The site on this TIGR02301 family protein poses a problem of mixed chemistry. Its helices present leucine, methionine and tryptophan side chains alongside glutamates and arginines, so a binder has to cover nonpolar surface while leaving the nearby charges either paired or in water.

Target sequence: MRRPQSAPPQQKQEPSREKAEPAPPVEPPPAPYEKDLLRLAEIMGSLALLRPICSAPDGPEWNRRMQVLLEAEGTTPGRRERLAGAYNKGYQAYALTYRVCTPSAQEASSRYVKEGELLARTIAGRYGG

Starting minibinder, 63 residues: VNKDIILAIYFEAGLGFEKLKKMNEEEIRKEIREYLSNKDMSDEEKAKIEEEMLEIMKKKYLN

All structures and effects on binding described here came from a structure prediction model, not from experiments. Each variant was built on the best design so far, the incumbent, and compared with it.

## Variant 1: Y35→D

The replacement Y35→D, in the binder's third helix, left predicted affinity about the same. The binder could not be placed reliably with either the aromatic ring or the short acid, so there were no contacts to compare. The starting design remained the incumbent.

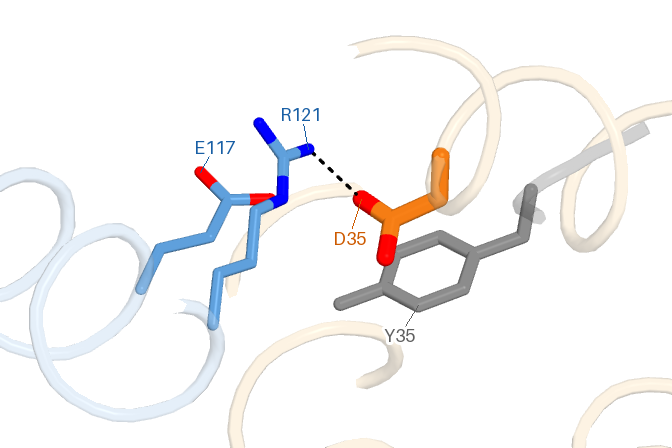
Y35→D with target E117 and R121, showing the old side chain in gray, the new one in orange and target residues in blue. These views use one predicted model apiece and draw its polar contacts as dashes; the text goes by what most predictions agree on, which may be fewer bonds.

## Variant 2: Y10→F

Y10→F, in the first helix, was predicted to improve binding and was carried forward. The binder now took a defined position, with F10 against target L40, M44, W62, G116, E117 and A120. The two rings differ only by a hydroxyl, which was probably costly to bury in this largely nonpolar pocket.

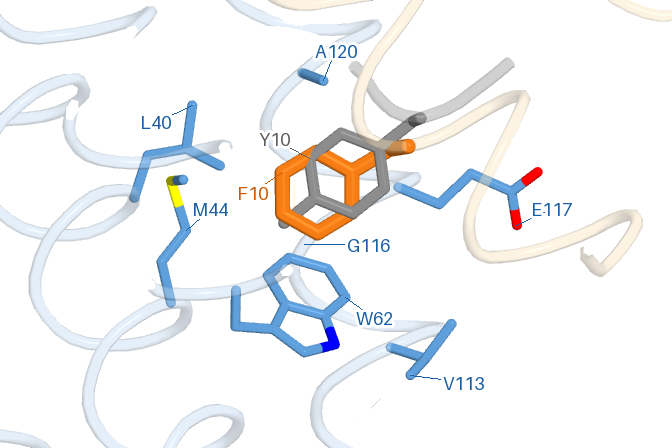
Y10→F among target L40, M44, W62 and A120.

## Variant 3: E18→V

With E18→V, in the second helix, expected affinity held steady. Valine rested against target P57, which glutamate had only grazed, but the added nonpolar contact brought no evident benefit, and E18 stayed.

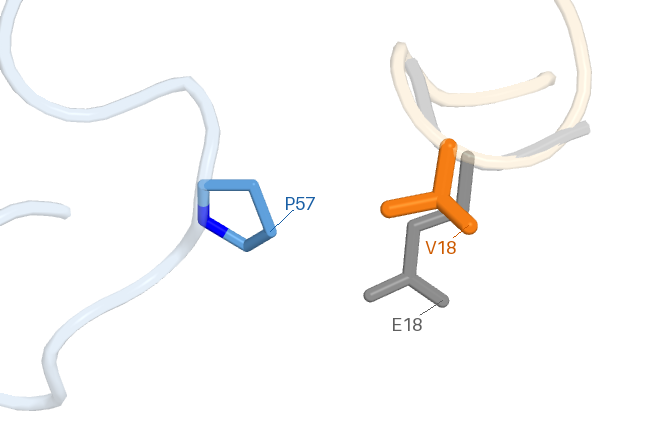
E18→V beside target P57.

## Variant 4: E12→I

E12→I, in the first helix, was predicted to impair binding severely. Glutamate had lain against target R65 and formed a salt bridge with it; with isoleucine, the binder had no dependable placement. A hydrocarbon cannot pair with arginine's charge, which suggests that the bridge helped anchor the helix.

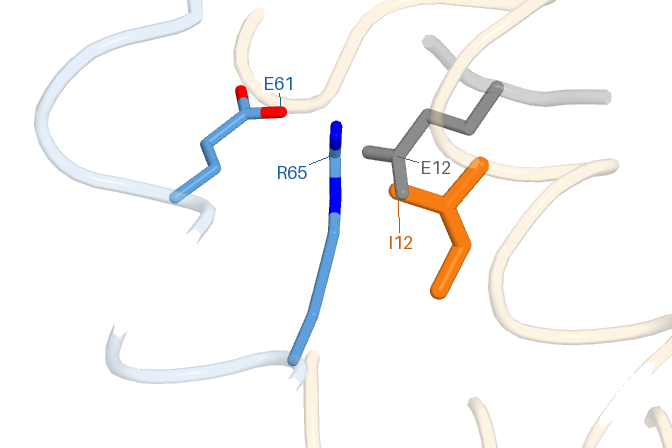
E12→I with target E61 and R65.

## Variant 5: F17→I

After F17→I, in the second helix, predicted affinity rose, giving a new incumbent. Phenylalanine had touched target P57, whereas isoleucine met D58 and E61, perhaps because a compact, branched side chain fitted better there. Elsewhere, binder K39 gained a salt bridge to target E117, which may have contributed.

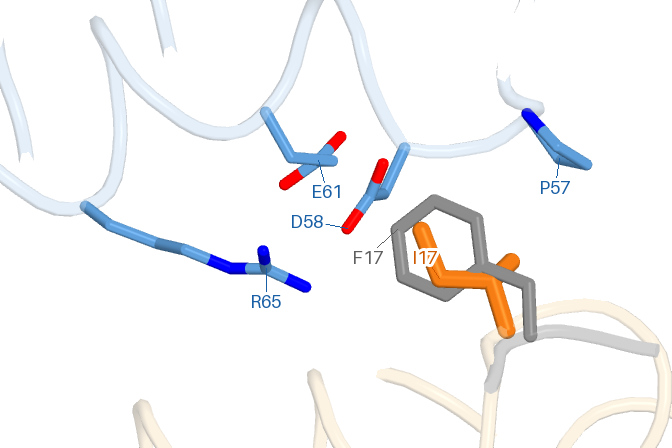
F17→I near target P57, D58 and E61.

## Variant 6: E18→L

E18→L was expected to reduce affinity greatly and was not kept. The binder lost its defined position, although E18 had only brushed target P57. Since valine had been tolerated here, the contacts did not explain the result.

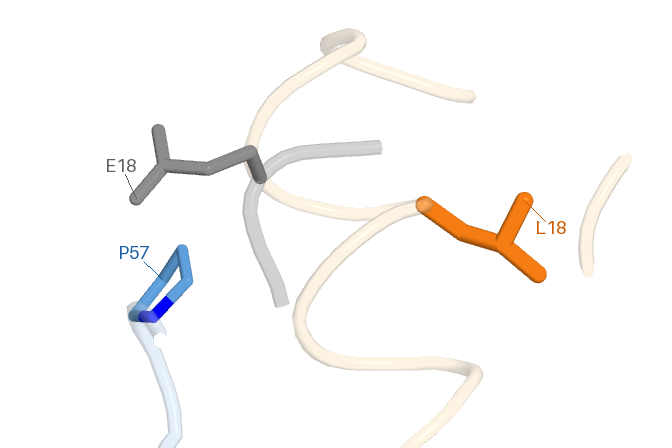
E18→L, overlaid on the earlier design's pose, beside target P57.

## Variant 7: Y35→F

Y35→F was expected to enhance affinity and joined the incumbent. Tyrosine had touched target E117 and hydrogen-bonded to it. Phenylalanine gave up that bond but lay against both E117 and R121, with a backbone hydrogen bond to the latter. Binder L7 also reached target R121, and binder F10 reached target I43. Better packing apparently outweighed the loss of both the hydroxyl's bond and the binder's K39 salt bridge.

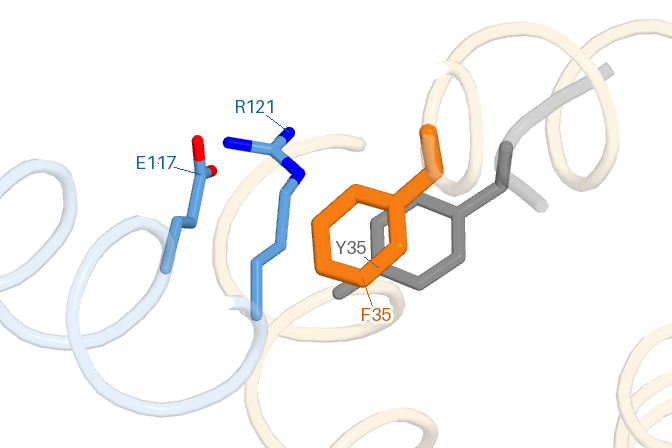
Y35→F with target E117 and R121.

## Variant 8: I9→Y

With I9→Y, in the first helix, predicted affinity fell steeply. Isoleucine had contacted target M44 and R65, and tyrosine kept only R65. Binder V1 also lost target Y33 and I123, suggesting that the bulky polar ring disturbed the seating of the helix as far as the N-terminus.

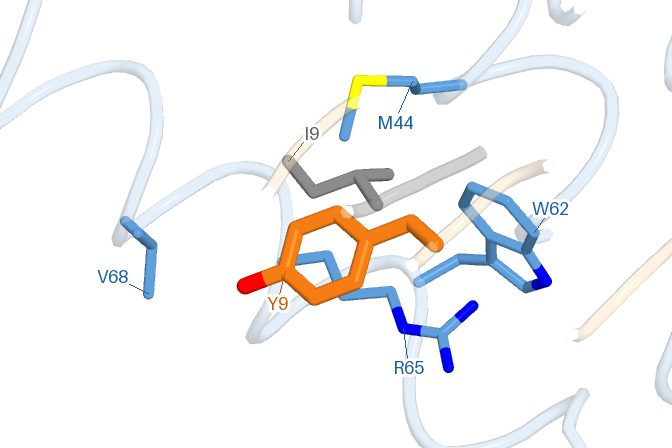
I9→Y among target M44, W62, R65 and V68.

## Variant 9: I9→V and E12→K

Together, I9→V and E12→K were predicted to impair binding greatly. No reliable complex remained, where I9 had met target M44 and R65 and E12 had paired with that arginine. Placing lysine beside a positive charge was a plausible cause, consistent with E12→I, but the shorter valine may also have mattered.

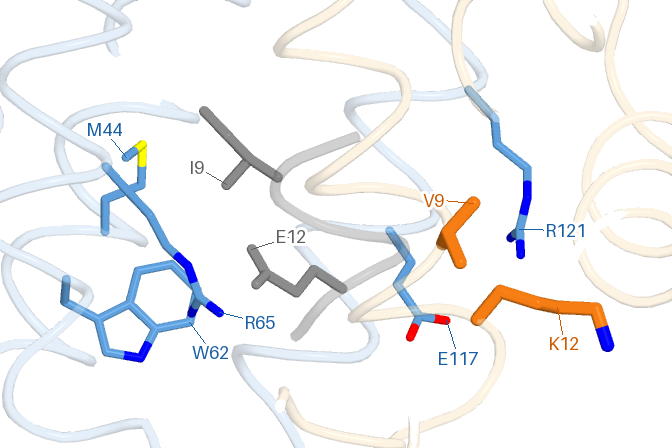
I9→V and E12→K, overlaid on the earlier design's pose, with target M44, W62 and R65.

## Variant 10: I17→F

The reversal I17→F was expected to reduce affinity, so isoleucine stayed. The ring returned to target P57 at the expense of D58 and E61, while binder E18 lost its own contact with that proline. The preference seen in variant 5 thus held with F35 present in the binder.

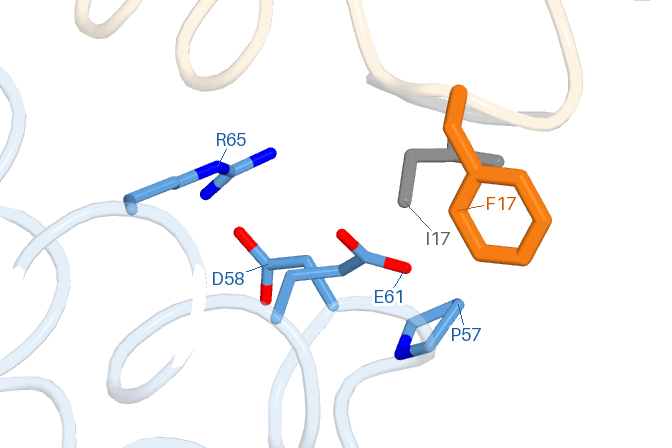
I17→F near target P57, D58 and E61.

## Variant 11: F10→V

F10→V made predicted affinity fall sharply. Valine touched target G116, E117 and A120 on one side of the pocket, but lost L40, I43, M44 and W62. It was probably too short to span the space between the target's helices.

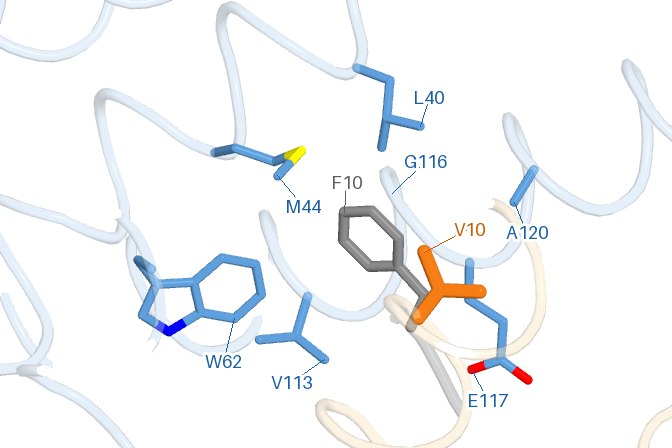
F10→V among target L40, M44, W62, G116 and A120.

## Variant 12: E18→M

E18→M was predicted to leave binding essentially unchanged and was not adopted. Methionine lay against target P57, as glutamate did in the incumbent, and binder I17 gained a contact there too. More nonpolar surface at this loop again seemed to offer little.

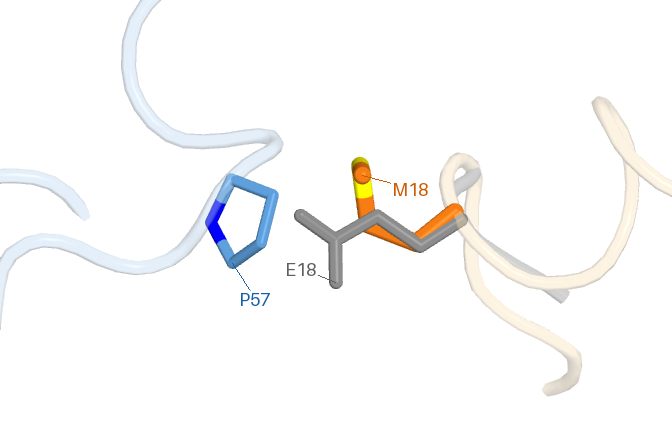
E18→M beside target P57.

## Variant 13: I17→R

I17→R was predicted to impair binding. Arginine retained target E61 but lost D58, and formed no salt bridge with either acid. As with phenylalanine, binder E18 came away from target P57. Fit appeared to count for more here than complementary charge.

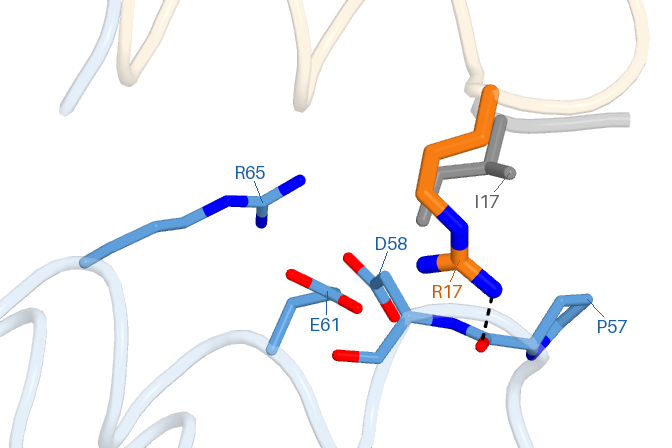
I17→R near target P57, D58 and E61.

## Variant 14: K3→L and A13→L

When K3→L and A13→L were combined in the first helix, predicted affinity fell a long way, and the binder's placement became uncertain. K3 had hydrogen-bonded to the backbone of target A124, Y127 and G129, which a leucine side chain cannot do. A13 had sat against target W62, where leucine may have been too large. Either replacement, or both, could have been responsible.

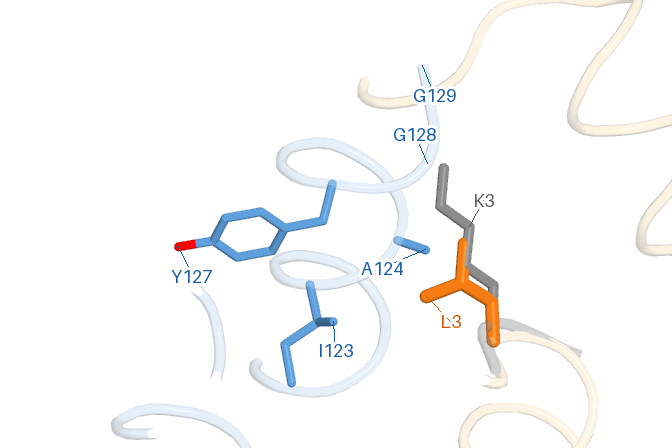
K3→L with target A124, Y127, G128 and G129.

## Variant 15: N2→K and F10→M

The pair N2→K and F10→M left expected affinity level, and the incumbent stood. In the binder's N-terminal loop, lysine kept the backbone hydrogen bond to target E73 but lost asparagine's other hydrogen bonds to A72 and E73. Methionine gave up target I43 and M44, added V113 and A120, and still reached L40 and W62, which valine had missed.

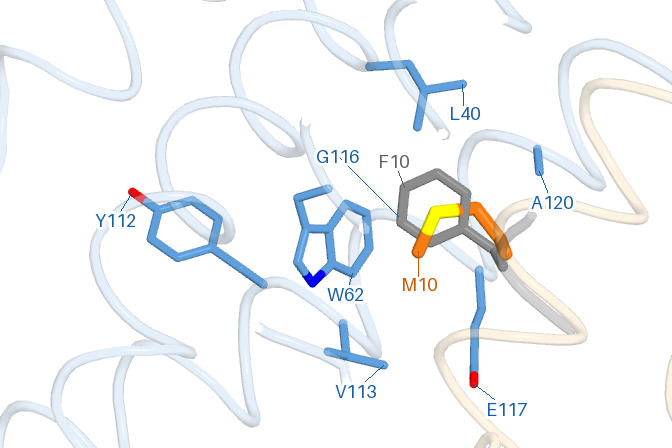
F10→M among target L40, W62, V113 and A120.

## Variant 16: N2→S and K39→T

N2→S with K39→T was predicted to improve binding, and both were carried forward. Serine preserved the two hydrogen bonds to target E73 but left A72, while binder I5 gained target V68 and A72. In the loop after the third helix, threonine met target R121, where lysine had lacked a steady partner. Binder D40 lost its contact with target G125. Neither replacement was tested alone, so the credit could not be divided.

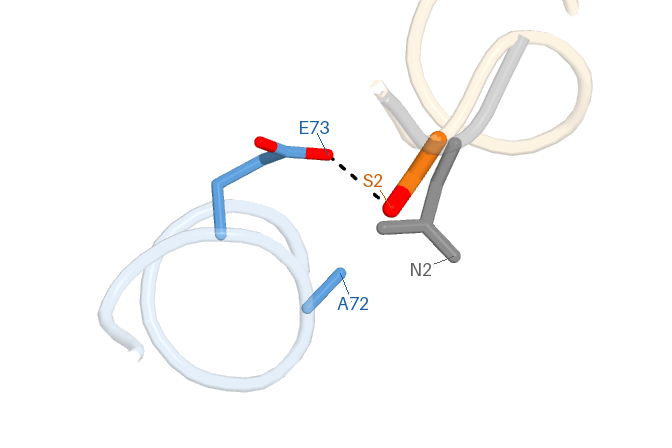
N2→S beside target A72 and E73.

## Variant 17: L7→V

L7→V, in the first helix, had little effect on predicted affinity. Leucine had touched target A120, R121 and A124, while valine reached only A120. The outer contacts therefore seemed dispensable, although the incumbent kept L7.

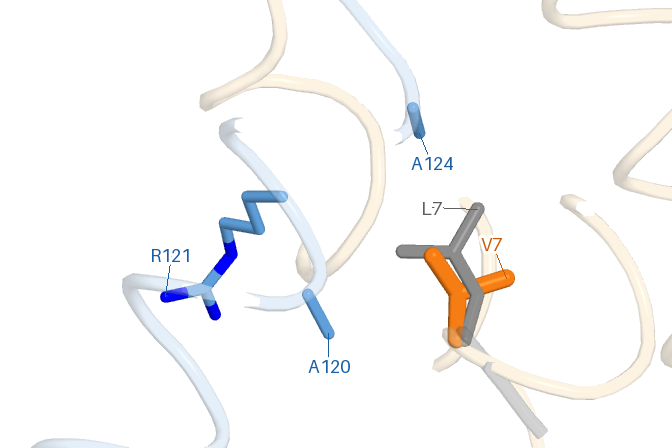
L7→V with target A120, R121 and A124.

## Variant 18: F10→M

On its own, F10→M was expected to leave affinity much as it was, and F10 stayed. Methionine again lost target I43 and M44, gained V113, and held L40 and W62. This suggested that the pocket needed nonpolar reach more than an aromatic ring.

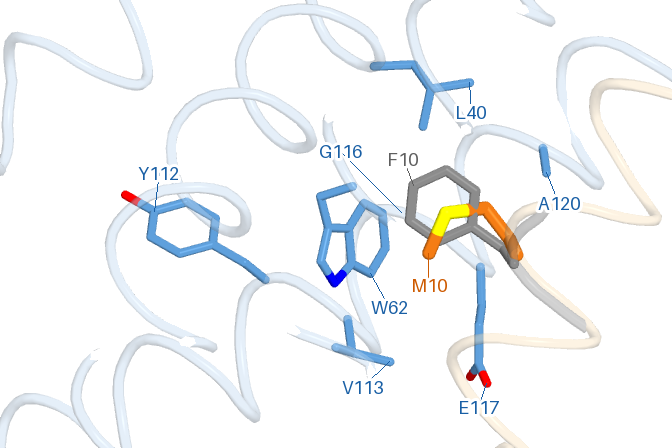
F10→M with target L40, W62, V113 and E117.

## Variant 19: I9→A

I9→A was expected to reduce affinity severely and was not kept. Alanine retained target W62 and R65 but lost M44, and binder V1 and S2 also lost contacts. Both alanine and tyrosine had given up target M44 and loosened the binder's N-terminus, pointing to a narrow size requirement.

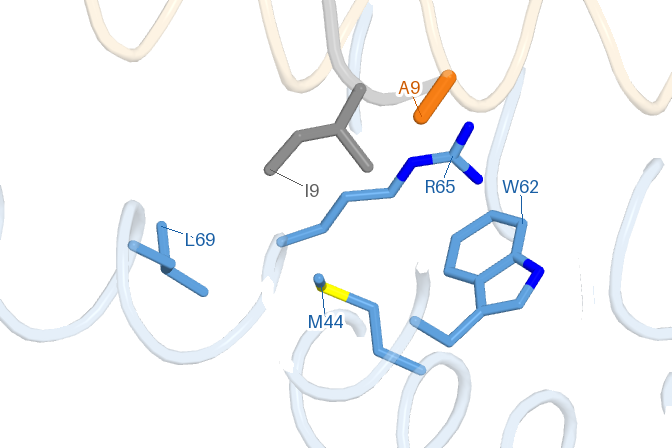
I9→A among target M44, W62, R65 and L69.

## The design and its interface

The best design was variant 16, whose predicted binding was far better than that of the start. It carried N2→S, Y10→F, F17→I, Y35→F and K39→T.

Final sequence: VSKDIILAIFFEAGLGIEKLKKMNEEEIRKEIREFLSNTDMSDEEKAKIEEEMLEIMKKKYLN

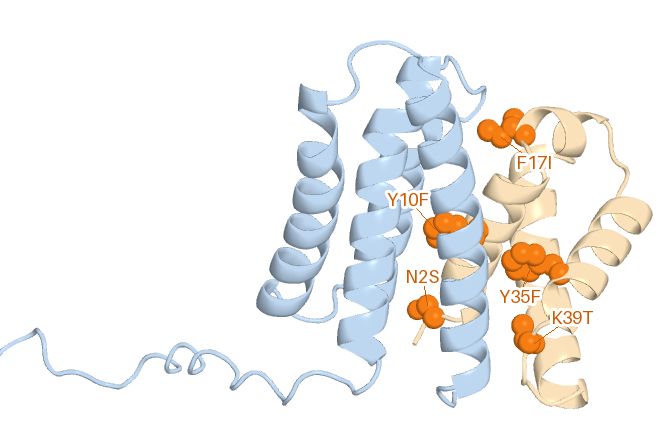
The whole final complex, with the target pale blue, the binder pale orange and side chains that differ from the start as orange spheres.

The predictions favored a binder whose first helix carried most of the interface. Position 10 needed a long nonpolar side chain, phenylalanine or methionine, reaching target L40 and W62. Position 9 suited isoleucine against target M44, and position 12 suited glutamate paired with target R65. Binder I5 and I6 extended the nonpolar face but were never varied. Binder K3, bonded to the target's C-terminal backbone, and the small A13 were worth preserving, though tested only together.

Outside that helix, the predictions favored isoleucine at 17, phenylalanine at 35 against target E117 and R121, and the binder pair S2 and T39. They disfavored tyrosine or valine at 10, tyrosine or alanine at 9, loss of the acid at 12, and phenylalanine or arginine at 17. Position 7 tolerated a smaller side chain, while nonpolar replacements at 18 brought no predicted gain and, with leucine, a large loss.